# Shaping a minibinder against a dehydratase

The target was 3-hydroxyacyl-[acyl-carrier-protein] dehydratase from Verrucomicrobiota, an enzyme of fatty acid synthesis.

Target sequence: MGEPGPARAAPVREATERVFSRDQIEKLLPQKPPFLFLDEAVVEARRVRASYLLRGAEDFFRGHFPGNPTTPAAIVFEALGQAGCLWLRAAGTKETPGEILFAASDGARFFRKTGPGDRLELEMLVTGTLGKVATFSGKVFVQGREVARVKRLTLITLERSPGTEEKS

Starting minibinder, 85 residues: GVIVDPDRVTPAEVAEAAALTPDERYRQLLEFAFRIDNRGPYELFIVALERRDPQGREYVAIIMYAVFPDGSRLGFLHVVYRDRS

A model of the two together, with the target as the first chain:
Amino acid sequence: MGEPGPARAAPVREATERVFSRDQIEKLLPQKPPFLFLDEAVVEARRVRASYLLRGAEDFFRGHFPGNPTTPAAIVFEALGQAGCLWLRAAGTKETPGEILFAASDGARFFRKTGPGDRLELEMLVTGTLGKVATFSGKVFVQGREVARVKRLTLITLERSPGTEEKS
Amino acid sequence: GVIVDPDRVTPAEVAEAAALTPDERYRQLLEFAFRIDNRGPYELFIVALERRDPQGREYVAIIMYAVFPDGSRLGFLHVVYRDRS
Repeated sequence: MGEPGPARAAPVREATERVFSRDQIEKLLPQKPPFLFLDEAVVEARRVRASYLLRGAEDFFRGHFPGNPTTPAAIVFEALGQAGCLWLRAAGTKETPGEILFAASDGARFFRKTGPGDRLELEMLVTGTLGKVATFSGKVFVQGREVARVKRLTLITLERSPGTEEKS
Repeated sequence: GVIVDPDRVTPAEVAEAAALTPDERYRQLLEFAFRIDNRGPYELFIVALERRDPQGREYVAIIMYAVFPDGSRLGFLHVVYRDRS
């Protein structure tokens, strides 16, 4: 078999991974503690992987439930969305200053409860981009077992209006 | 609060949601999450709607909502004004 042709930009650039620490994530996302559920992440051209250690001291365990600390499913879903937001901020063609909003989903399924000591491993695959819109499919694992998934999560970048927009 | 019927969001609920501090919003999210988890199985969805308030100001309403097996729904409303940031 012959060697591949001249190395053009696309294949080489797709191999690049970008690793983000908690501090770097905090600078890129609008969410801040206690509403930030990503400890570290790896951003790729068509994927983001992130993790969050459930420590047990988080406010969402208080009273949920006595004797059985359990992560609310909506918090797990929010964490997936935050991973998608990070991809948009880190992989976007222009570091857009606008807000990123959760625009739609096809539903999320939750298979297993999680709690203190579990490390959520979040994976979002980019399934499409069009202008200010990005779509993802997402899964969450703990120790290799799938605990949640979303077939489609759509995020939209909402650019800030110039201060003097005449017509809306 | 900001826990809503996603099919009947009122202007009063929009105003309430817009006035919440981040801490208050987080606590409302927890209350929503507790209610749906206690109710039984559900699917979770999000919709974002661009709207104008009675004063003509543009905002985005973000509604996370659960759909239960009997078809009923419960929502959590977040409001972001474009010209307040």

The site had three parts. The binder's second helix lay against target Phe35, Phe60, His64, Phe65 and Pro72. Its first strand paired with the target backbone at Ala103, Ser105 and Ala108, placing side chains against target Phe77. Further along the sheet, the binder met target Leu101 and Leu158.

All structures here were predicted, and every statement about binding came from scoring their interfaces, not from measurement. Each design was made from, and compared with, the best one so far, called the reference.

## The paired strand and the end of the helix

The first design carried Ile46→Ala in the binder's first strand. The isoleucine had touched target Phe77, Phe102, Ala103 and Ala104, while its backbone hydrogen-bonded to target Ser105. The edit was predicted to be harmless, and the reference stayed. Alanine kept target Phe102 and Ala104 as neighbours and preserved the hydrogen bonds, which may have mattered more here than side-chain bulk.

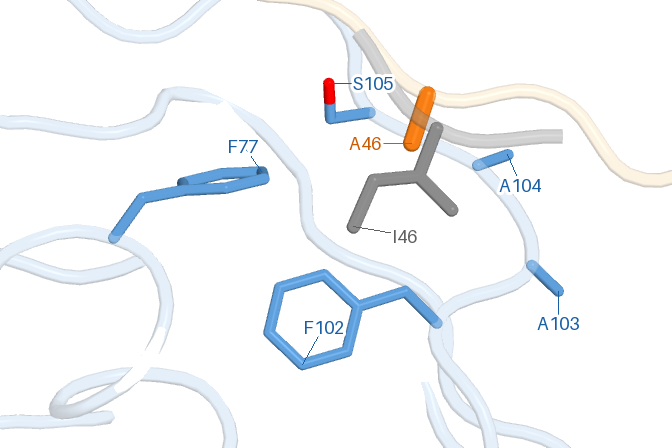
Binder Ile46→Ala, with the old side chain in gray, the new one in orange, and target Phe77 and Phe102 to Ser105 in blue. In every panel, a dashed line is a polar contact in that particular model; some don't hold up in repeat predictions, and the text doesn't count them.

Asn38→Ala changed a helix residue that had rested against target Phe65. Computed binding went up, and this design became the reference. Alanine only grazed the ring, and binder Ile46 lost a hydrogen bond to target Ser105. The benefit may have come from removing a polar amide, costly to strip of water, from beside an aromatic surface.

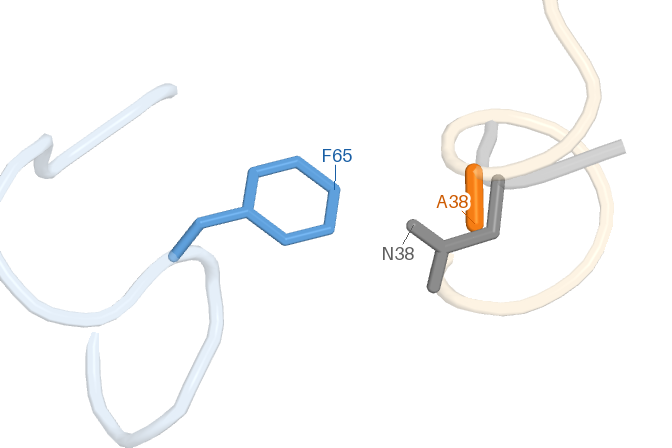
Binder Asn38→Ala beside target Phe65.

## The tail, the helix face and the sheet

At the binder's C-terminus, Ser85→Asn replaced a residue in faint contact with target Glu166. The modelled interaction was essentially unchanged, and the edit was not kept. Asparagine merely brushed target Gly163, suggesting that neither side chain contributed much.

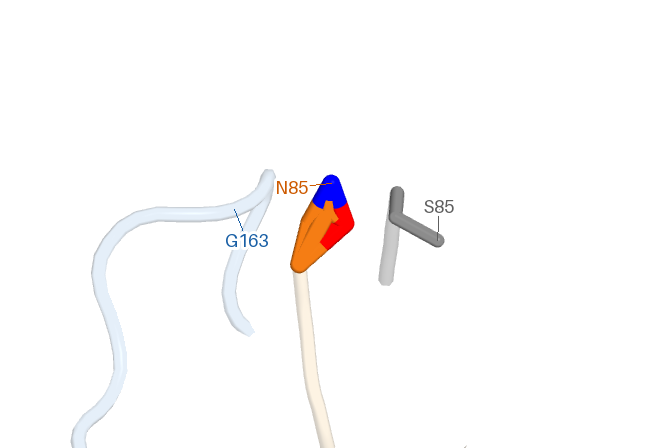
Binder Ser85→Asn near target Gly163, with the old binder laid onto the new pose.

The next design combined Tyr26→Trp, Glu43→Asn and Val80→Tyr. Binder Tyr26 had touched target Phe35 and hydrogen-bonded to target Asp59, while binder Glu43 and Val80 had met target Arg109 and Leu101, respectively. Together the edits were predicted to be severely damaging. The binder could no longer be placed reliably. Crowding by the larger rings or loss of the charge beside the arginine could have been responsible, but the effects were not separable.

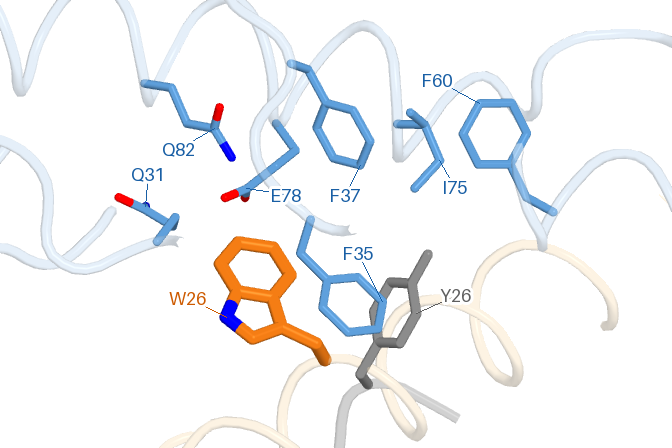
Binder Tyr26→Trp among target residues including Phe35, Phe37, Phe60 and Ile75.

Ile46→Ala was then made in the reference containing Ala38, where the isoleucine had contacted target Phe77 and Phe102 through Ser105. The modelled interaction got weaker. Alanine held the backbone pairing but packed only against target Ala104, while binder Ile62 gained contact with target Phe102. Lost nonpolar contact was a possible cause, although the earlier tolerance of this edit suggested that its cost depended on the surrounding sequence.

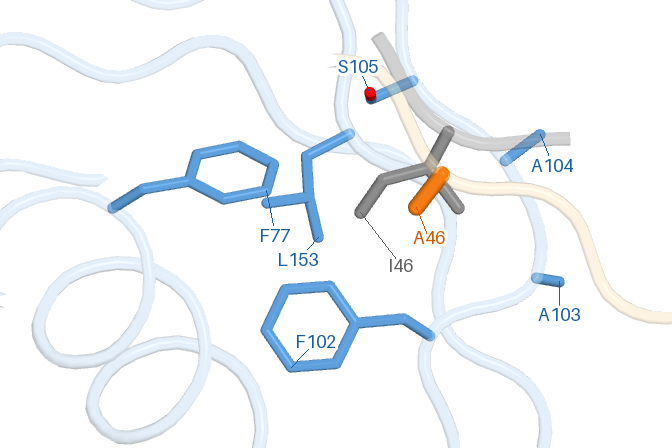
Binder Ile46→Ala with target Phe77, Phe102 to Ser105, and Leu153.

Leu30→Gly removed a helix side chain that had lain against target Phe60 and Ile75. Computed binding went down sharply, and no dependable arrangement of the complex emerged. Glycine offers nothing to a hydrophobic patch and also destabilizes helices, so both packing and helix shape may have suffered.

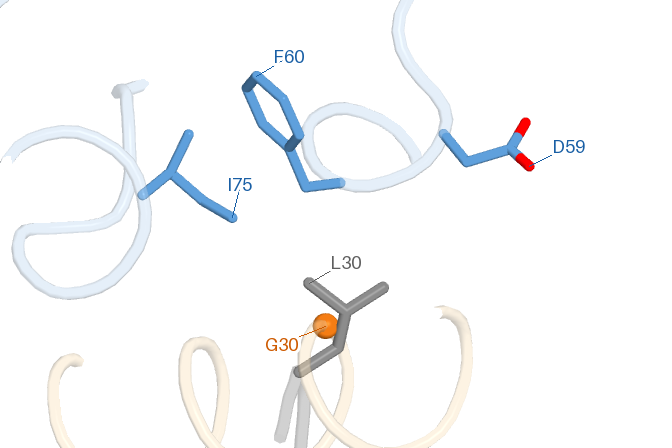
Binder Leu30→Gly facing target Asp59, Phe60 and Ile75.

Another design joined Ile46→Ala, Val47→Lys and Ile62→Val. Binder Ile46 had covered target Phe77 and Phe102 through Ser105, binder Val47 had just reached target Ala103, and binder Ile62 had touched target Leu101. The combination was predicted to be highly advantageous, and all three edits entered the reference.

Binder Ala46 now met both target Phe77 and Phe102, with its backbone pairing intact. The lysine only skimmed the target strand, and the new valine still touched target Leu101. Binder Val60 and Arg82 gained contact with target Leu158. Smaller side chains at positions 46 and 62 may have let the sheet settle closer, but no single edit could be credited.

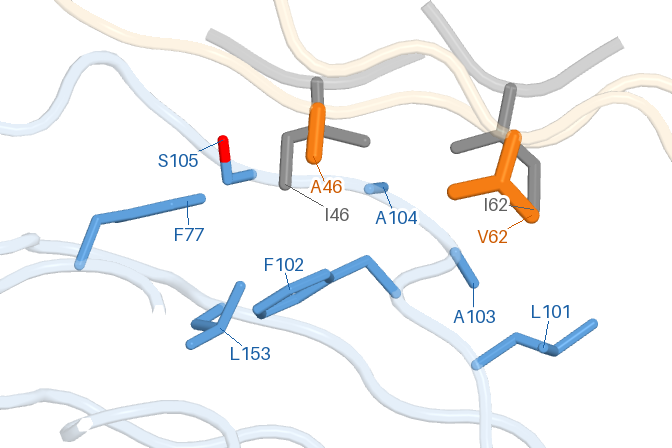
Binder Ile46→Ala and Ile62→Val with target residues including Phe77, Leu101, Phe102 and Ser105.

In the helix, Ala33→Leu enlarged a residue that had lightly touched target His64, Pro72 and Ala74. The edit was predicted to be very harmful, leaving no trustworthy binding mode. The alanine probably sat in a gap too narrow for leucine: light contact need not mean spare room.

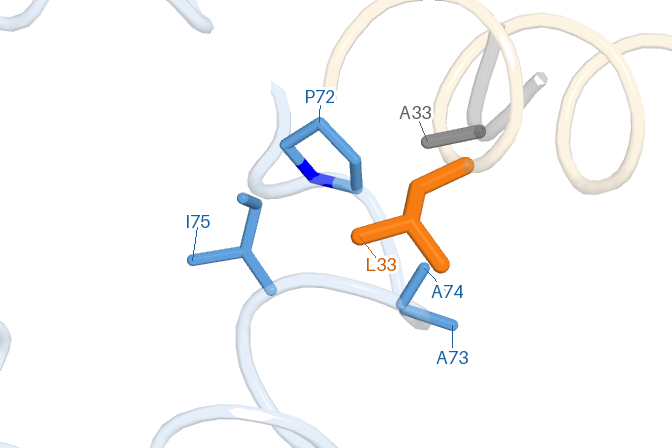
Binder Ala33→Leu laid onto the earlier design's pose, beside target Pro72, Ala73, Ala74 and Ile75.

## The connecting loop and the strands

Tyr42→His altered the loop between the binder's second helix and first strand, where tyrosine had leaned on target Ala73 and Phe110. The modelled interaction got stronger, and His42 was carried forward. Histidine made only glancing contact with target Ala73, Ala108 and Phe110. Binder Leu44 and Met64, however, gained contact with target Ala73 and Ala74, respectively, while binder Leu30 lost target Ile75. The smaller ring may have allowed the neighbouring sheet to seat better.

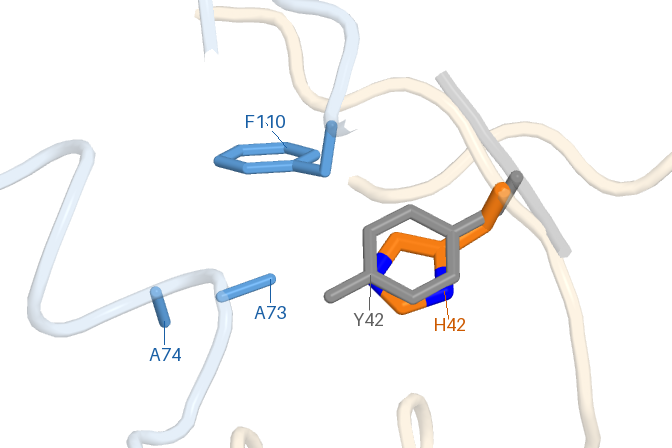
Binder Tyr42→His next to target Ala73, Ala74 and Phe110.

On the binder's second strand, Val60→Phe replaced a side chain touching target Leu101 and Leu158. Computed binding held level, and the reference kept valine. The ring reached the same leucines, but binder Val80 and Arg82 lost contact with target Leu158, so the added bulk apparently traded one source of packing for another.

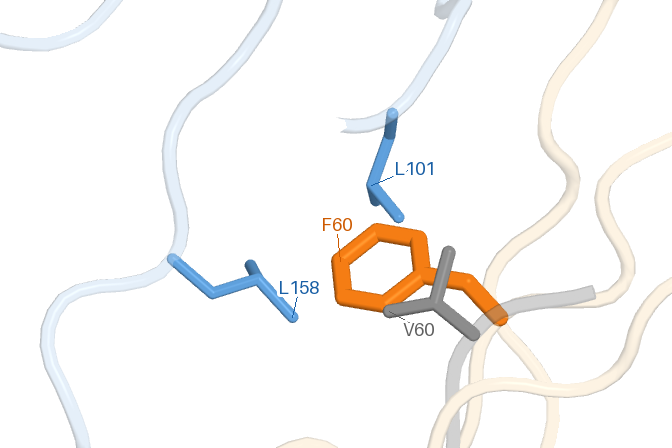
Binder Val60→Phe against target Leu101 and Leu158.

Arg52→Pro changed a first-strand residue that had no consistent contact with the target. The edit was predicted to be harmful. Proline made no lasting contact either, so the contacts did not explain the result. Because proline lacks a backbone NH and restricts backbone angles, it may have distorted the strand that paired with the target.

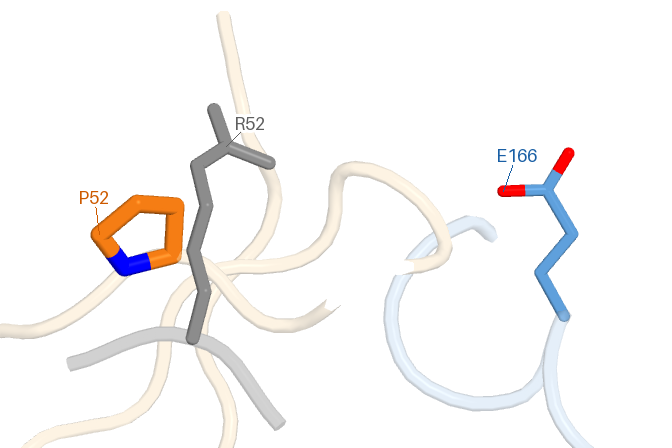
Binder Arg52→Pro with target Glu166.

Ala46→Val added bulk where alanine had touched target Phe77 and Phe102 and hydrogen-bonded to target Ser105. It was predicted to be tolerated, and alanine remained in the reference. Valine kept these interactions and added packing against target Ala104 and Ser105. Binder Leu30 regained target Ile75, but binder Met64 and Val80 lost target Ala74 and Leu158, respectively. The gains and losses plausibly cancelled.

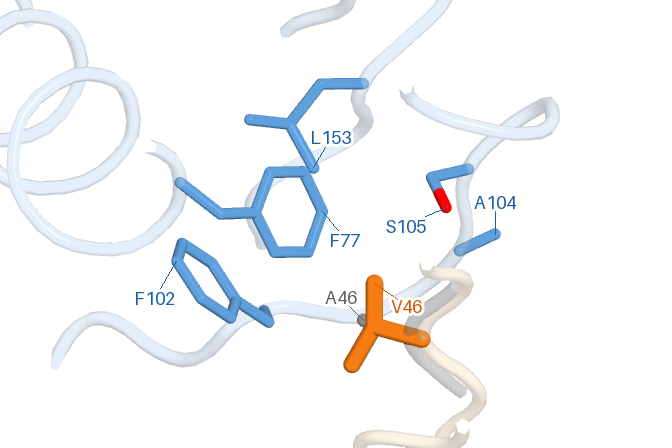
Binder Ala46→Val among target Phe77, Phe102, Ala104, Ser105 and Leu153.

## Polar side chains of the strand and helix

Glu43→Tyr replaced a first-strand glutamate that had lain along target Arg109 and formed a salt bridge with it. The modelled interaction got much weaker, and the binder's position became uncertain. A bulky neutral ring cannot reproduce a charge pair, which was the likely cost. The earlier design containing Asn43 also lacked this charge, although its other edits made it weaker evidence.

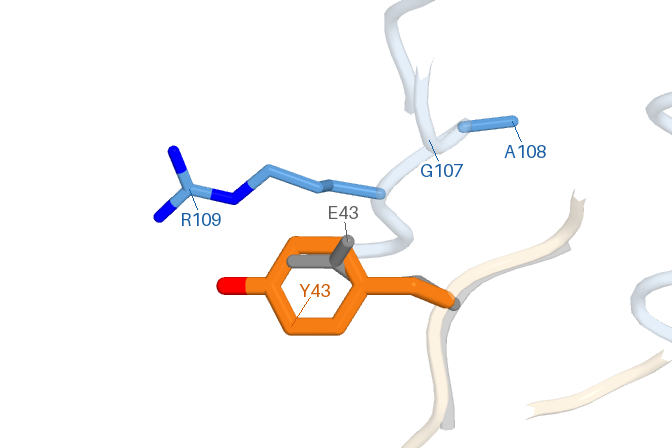
Binder Glu43→Tyr laid onto the earlier design's pose, near target Gly107, Ala108 and Arg109.

Asp37→Leu changed a helix residue that had touched target His64 and hydrogen-bonded both to it and to the backbone of target Ala73. Computed binding went down steeply, with no reliable placement of the binder. Leucine branches much as aspartate does, but its side chain cannot form hydrogen bonds. Those bonds probably fixed the helix in position on an otherwise largely nonpolar surface.

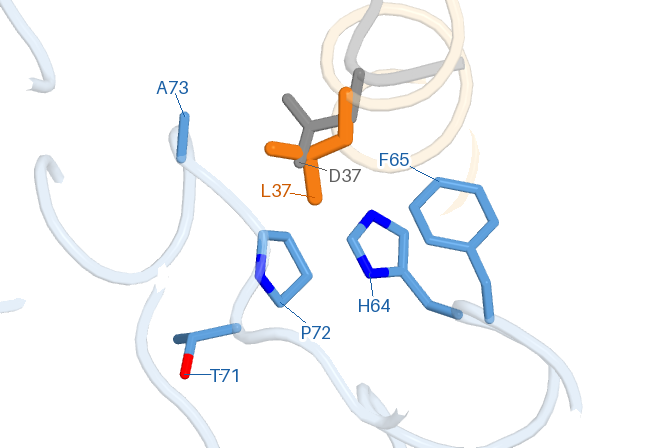
Binder Asp37→Leu laid onto the earlier design's pose, with target residues including His64, Phe65 and Ala73.

## Ring contacts and the outer loops

His42→Phe exchanged the loop residue that had brushed target Ala73, Ala108 and Phe110. The edit was predicted to be harmless, and the reference did not change. Phenylalanine rested against target Ala73 and Phe110, and binder Glu43 reached target Gly107, while the shifts at binder Leu30, Leu44 and Met64 that had accompanied histidine were reversed. Those shifts therefore seemed insufficient to explain histidine's advantage over tyrosine. The absence of the hydroxyl, common to histidine and phenylalanine, may have mattered more.

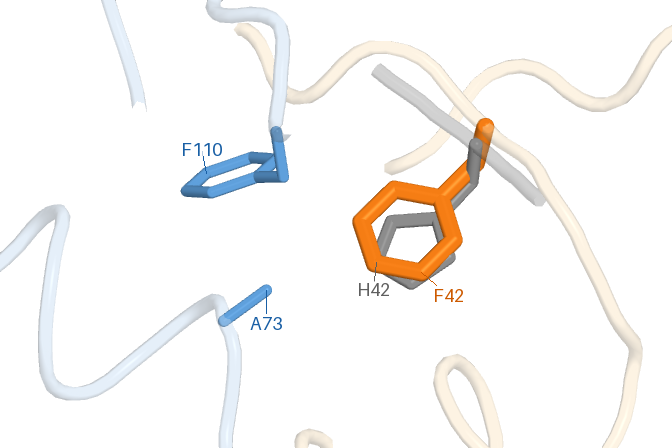
Binder His42→Phe beside target Ala73 and Phe110.

Phe34→Ile, Ala46→Val and Gln55→Asp were made together. Binder Phe34 had touched target Phe60, His64 and Pro72, binder Ala46 had met target Phe77 and Phe102, and binder Gln55 had no regular partner. Computed binding stayed about the same, and none of the edits was retained. The isoleucine contacted target Gly63 and His64, and the valine again added target Ala104 and Ser105. Binder Tyr26 and Glu43 picked up target Phe37 and Gly107, respectively. In this combination, at least, position 34 did not appear to need a ring.

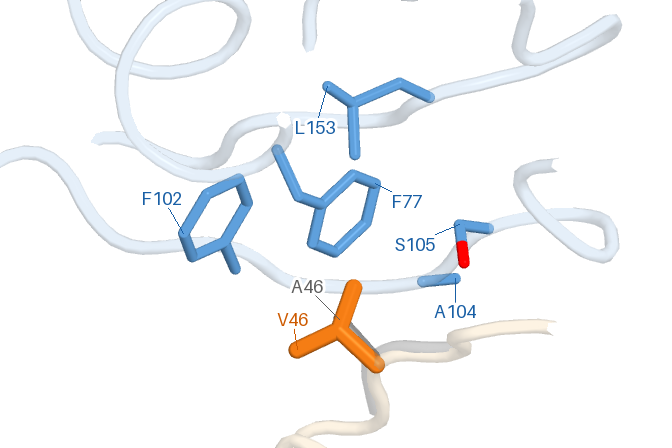
Binder Ala46→Val with target Phe77, Phe102, Ala104, Ser105 and Leu153.

Near the binder's C-terminus, Asp83→Asn neutralized a residue that had scarcely reached target Arg160. The modelled interaction was neither stronger nor weaker, so aspartate stayed. Asparagine hydrogen-bonded to the side chain and backbone of target Ser161, and binder Leu30 regained target Ile75. Hydrogen bonds between loops often just replace bonds to water, which could explain the lack of gain.

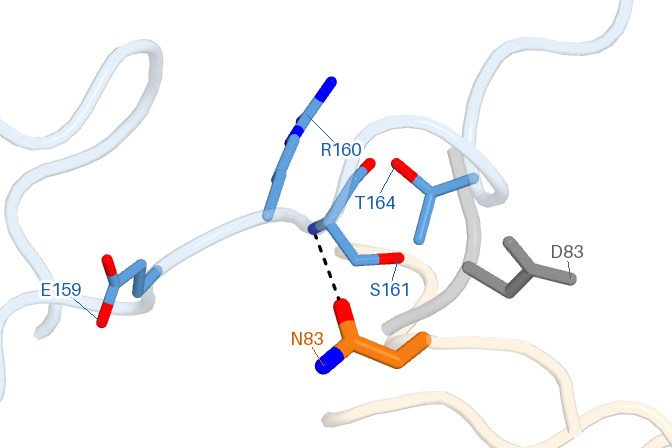
Binder Asp83→Asn near target Glu159, Arg160, Ser161 and Thr164, with the old binder laid onto the new pose.

A further design carried His42→Leu, Gln55→Tyr and Glu58→Leu. The histidine had lightly contacted target Ala73, Ala108 and Phe110, whereas the other two residues had no persistent target contact. The set was predicted to be strongly damaging. Binder Leu42 packed against target Phe110, and the other new side chains still found no steady partner. The contacts did not account for so large a loss. Position 42 may have preferred a flat ring, or the outer edits may have disturbed the binder itself.

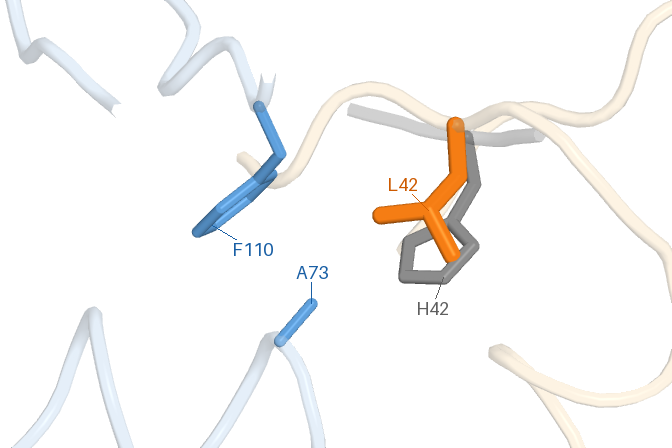
Binder His42→Leu beside target Ala73 and Phe110.

## The whole interface

The best design overall carried Asn38→Ala, Tyr42→His, Ile46→Ala, Val47→Lys and Ile62→Val. Its computed binding was far above that of the start, and its interface was predicted with confidence.

Final sequence: GVIVDPDRVTPAEVAEAAALTPDERYRQLLEFAFRIDARGPHELFAKALERRDPQGREYVAVIMYAVFPDGSRLGFLHVVYRDRS

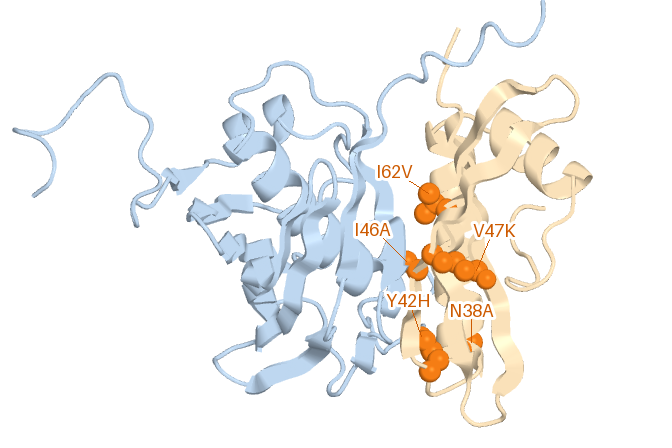
The final complex, with the target in pale blue, the binder in pale orange, and side chains that differ from the start as orange spheres.

## What the target wants from a binder

On the binder's helix, the predictions favored leucine at 30 against target Phe60, a sizeable hydrophobic residue at 34, and aspartate at 37 to hydrogen-bond with target His64 and Ala73. Alanine suited positions 33 and 38. Binder Tyr26 covered target Phe35, though it was never edited alone.

On the sheet, they favored backbone pairing with target Ala103, Ser105 and Ala108, glutamate at 43 opposite target Arg109, and nonpolar packing of binder Leu44 and Met64 on target Phe77. Alanine or valine served at 46 when accompanied by binder Lys47 and Val62. Valines at 60, 62 and 80 sufficed for the patch formed by target Leu101 and Leu158, and histidine or phenylalanine suited loop position 42.

The predictions disfavored glycine at binder position 30, bulk at 33, exchanging the carboxylates at 37 or 43 for hydrophobic groups, and proline at 52. Extra bulk at 60 and extra hydrogen bonds from the tail brought no computed benefit.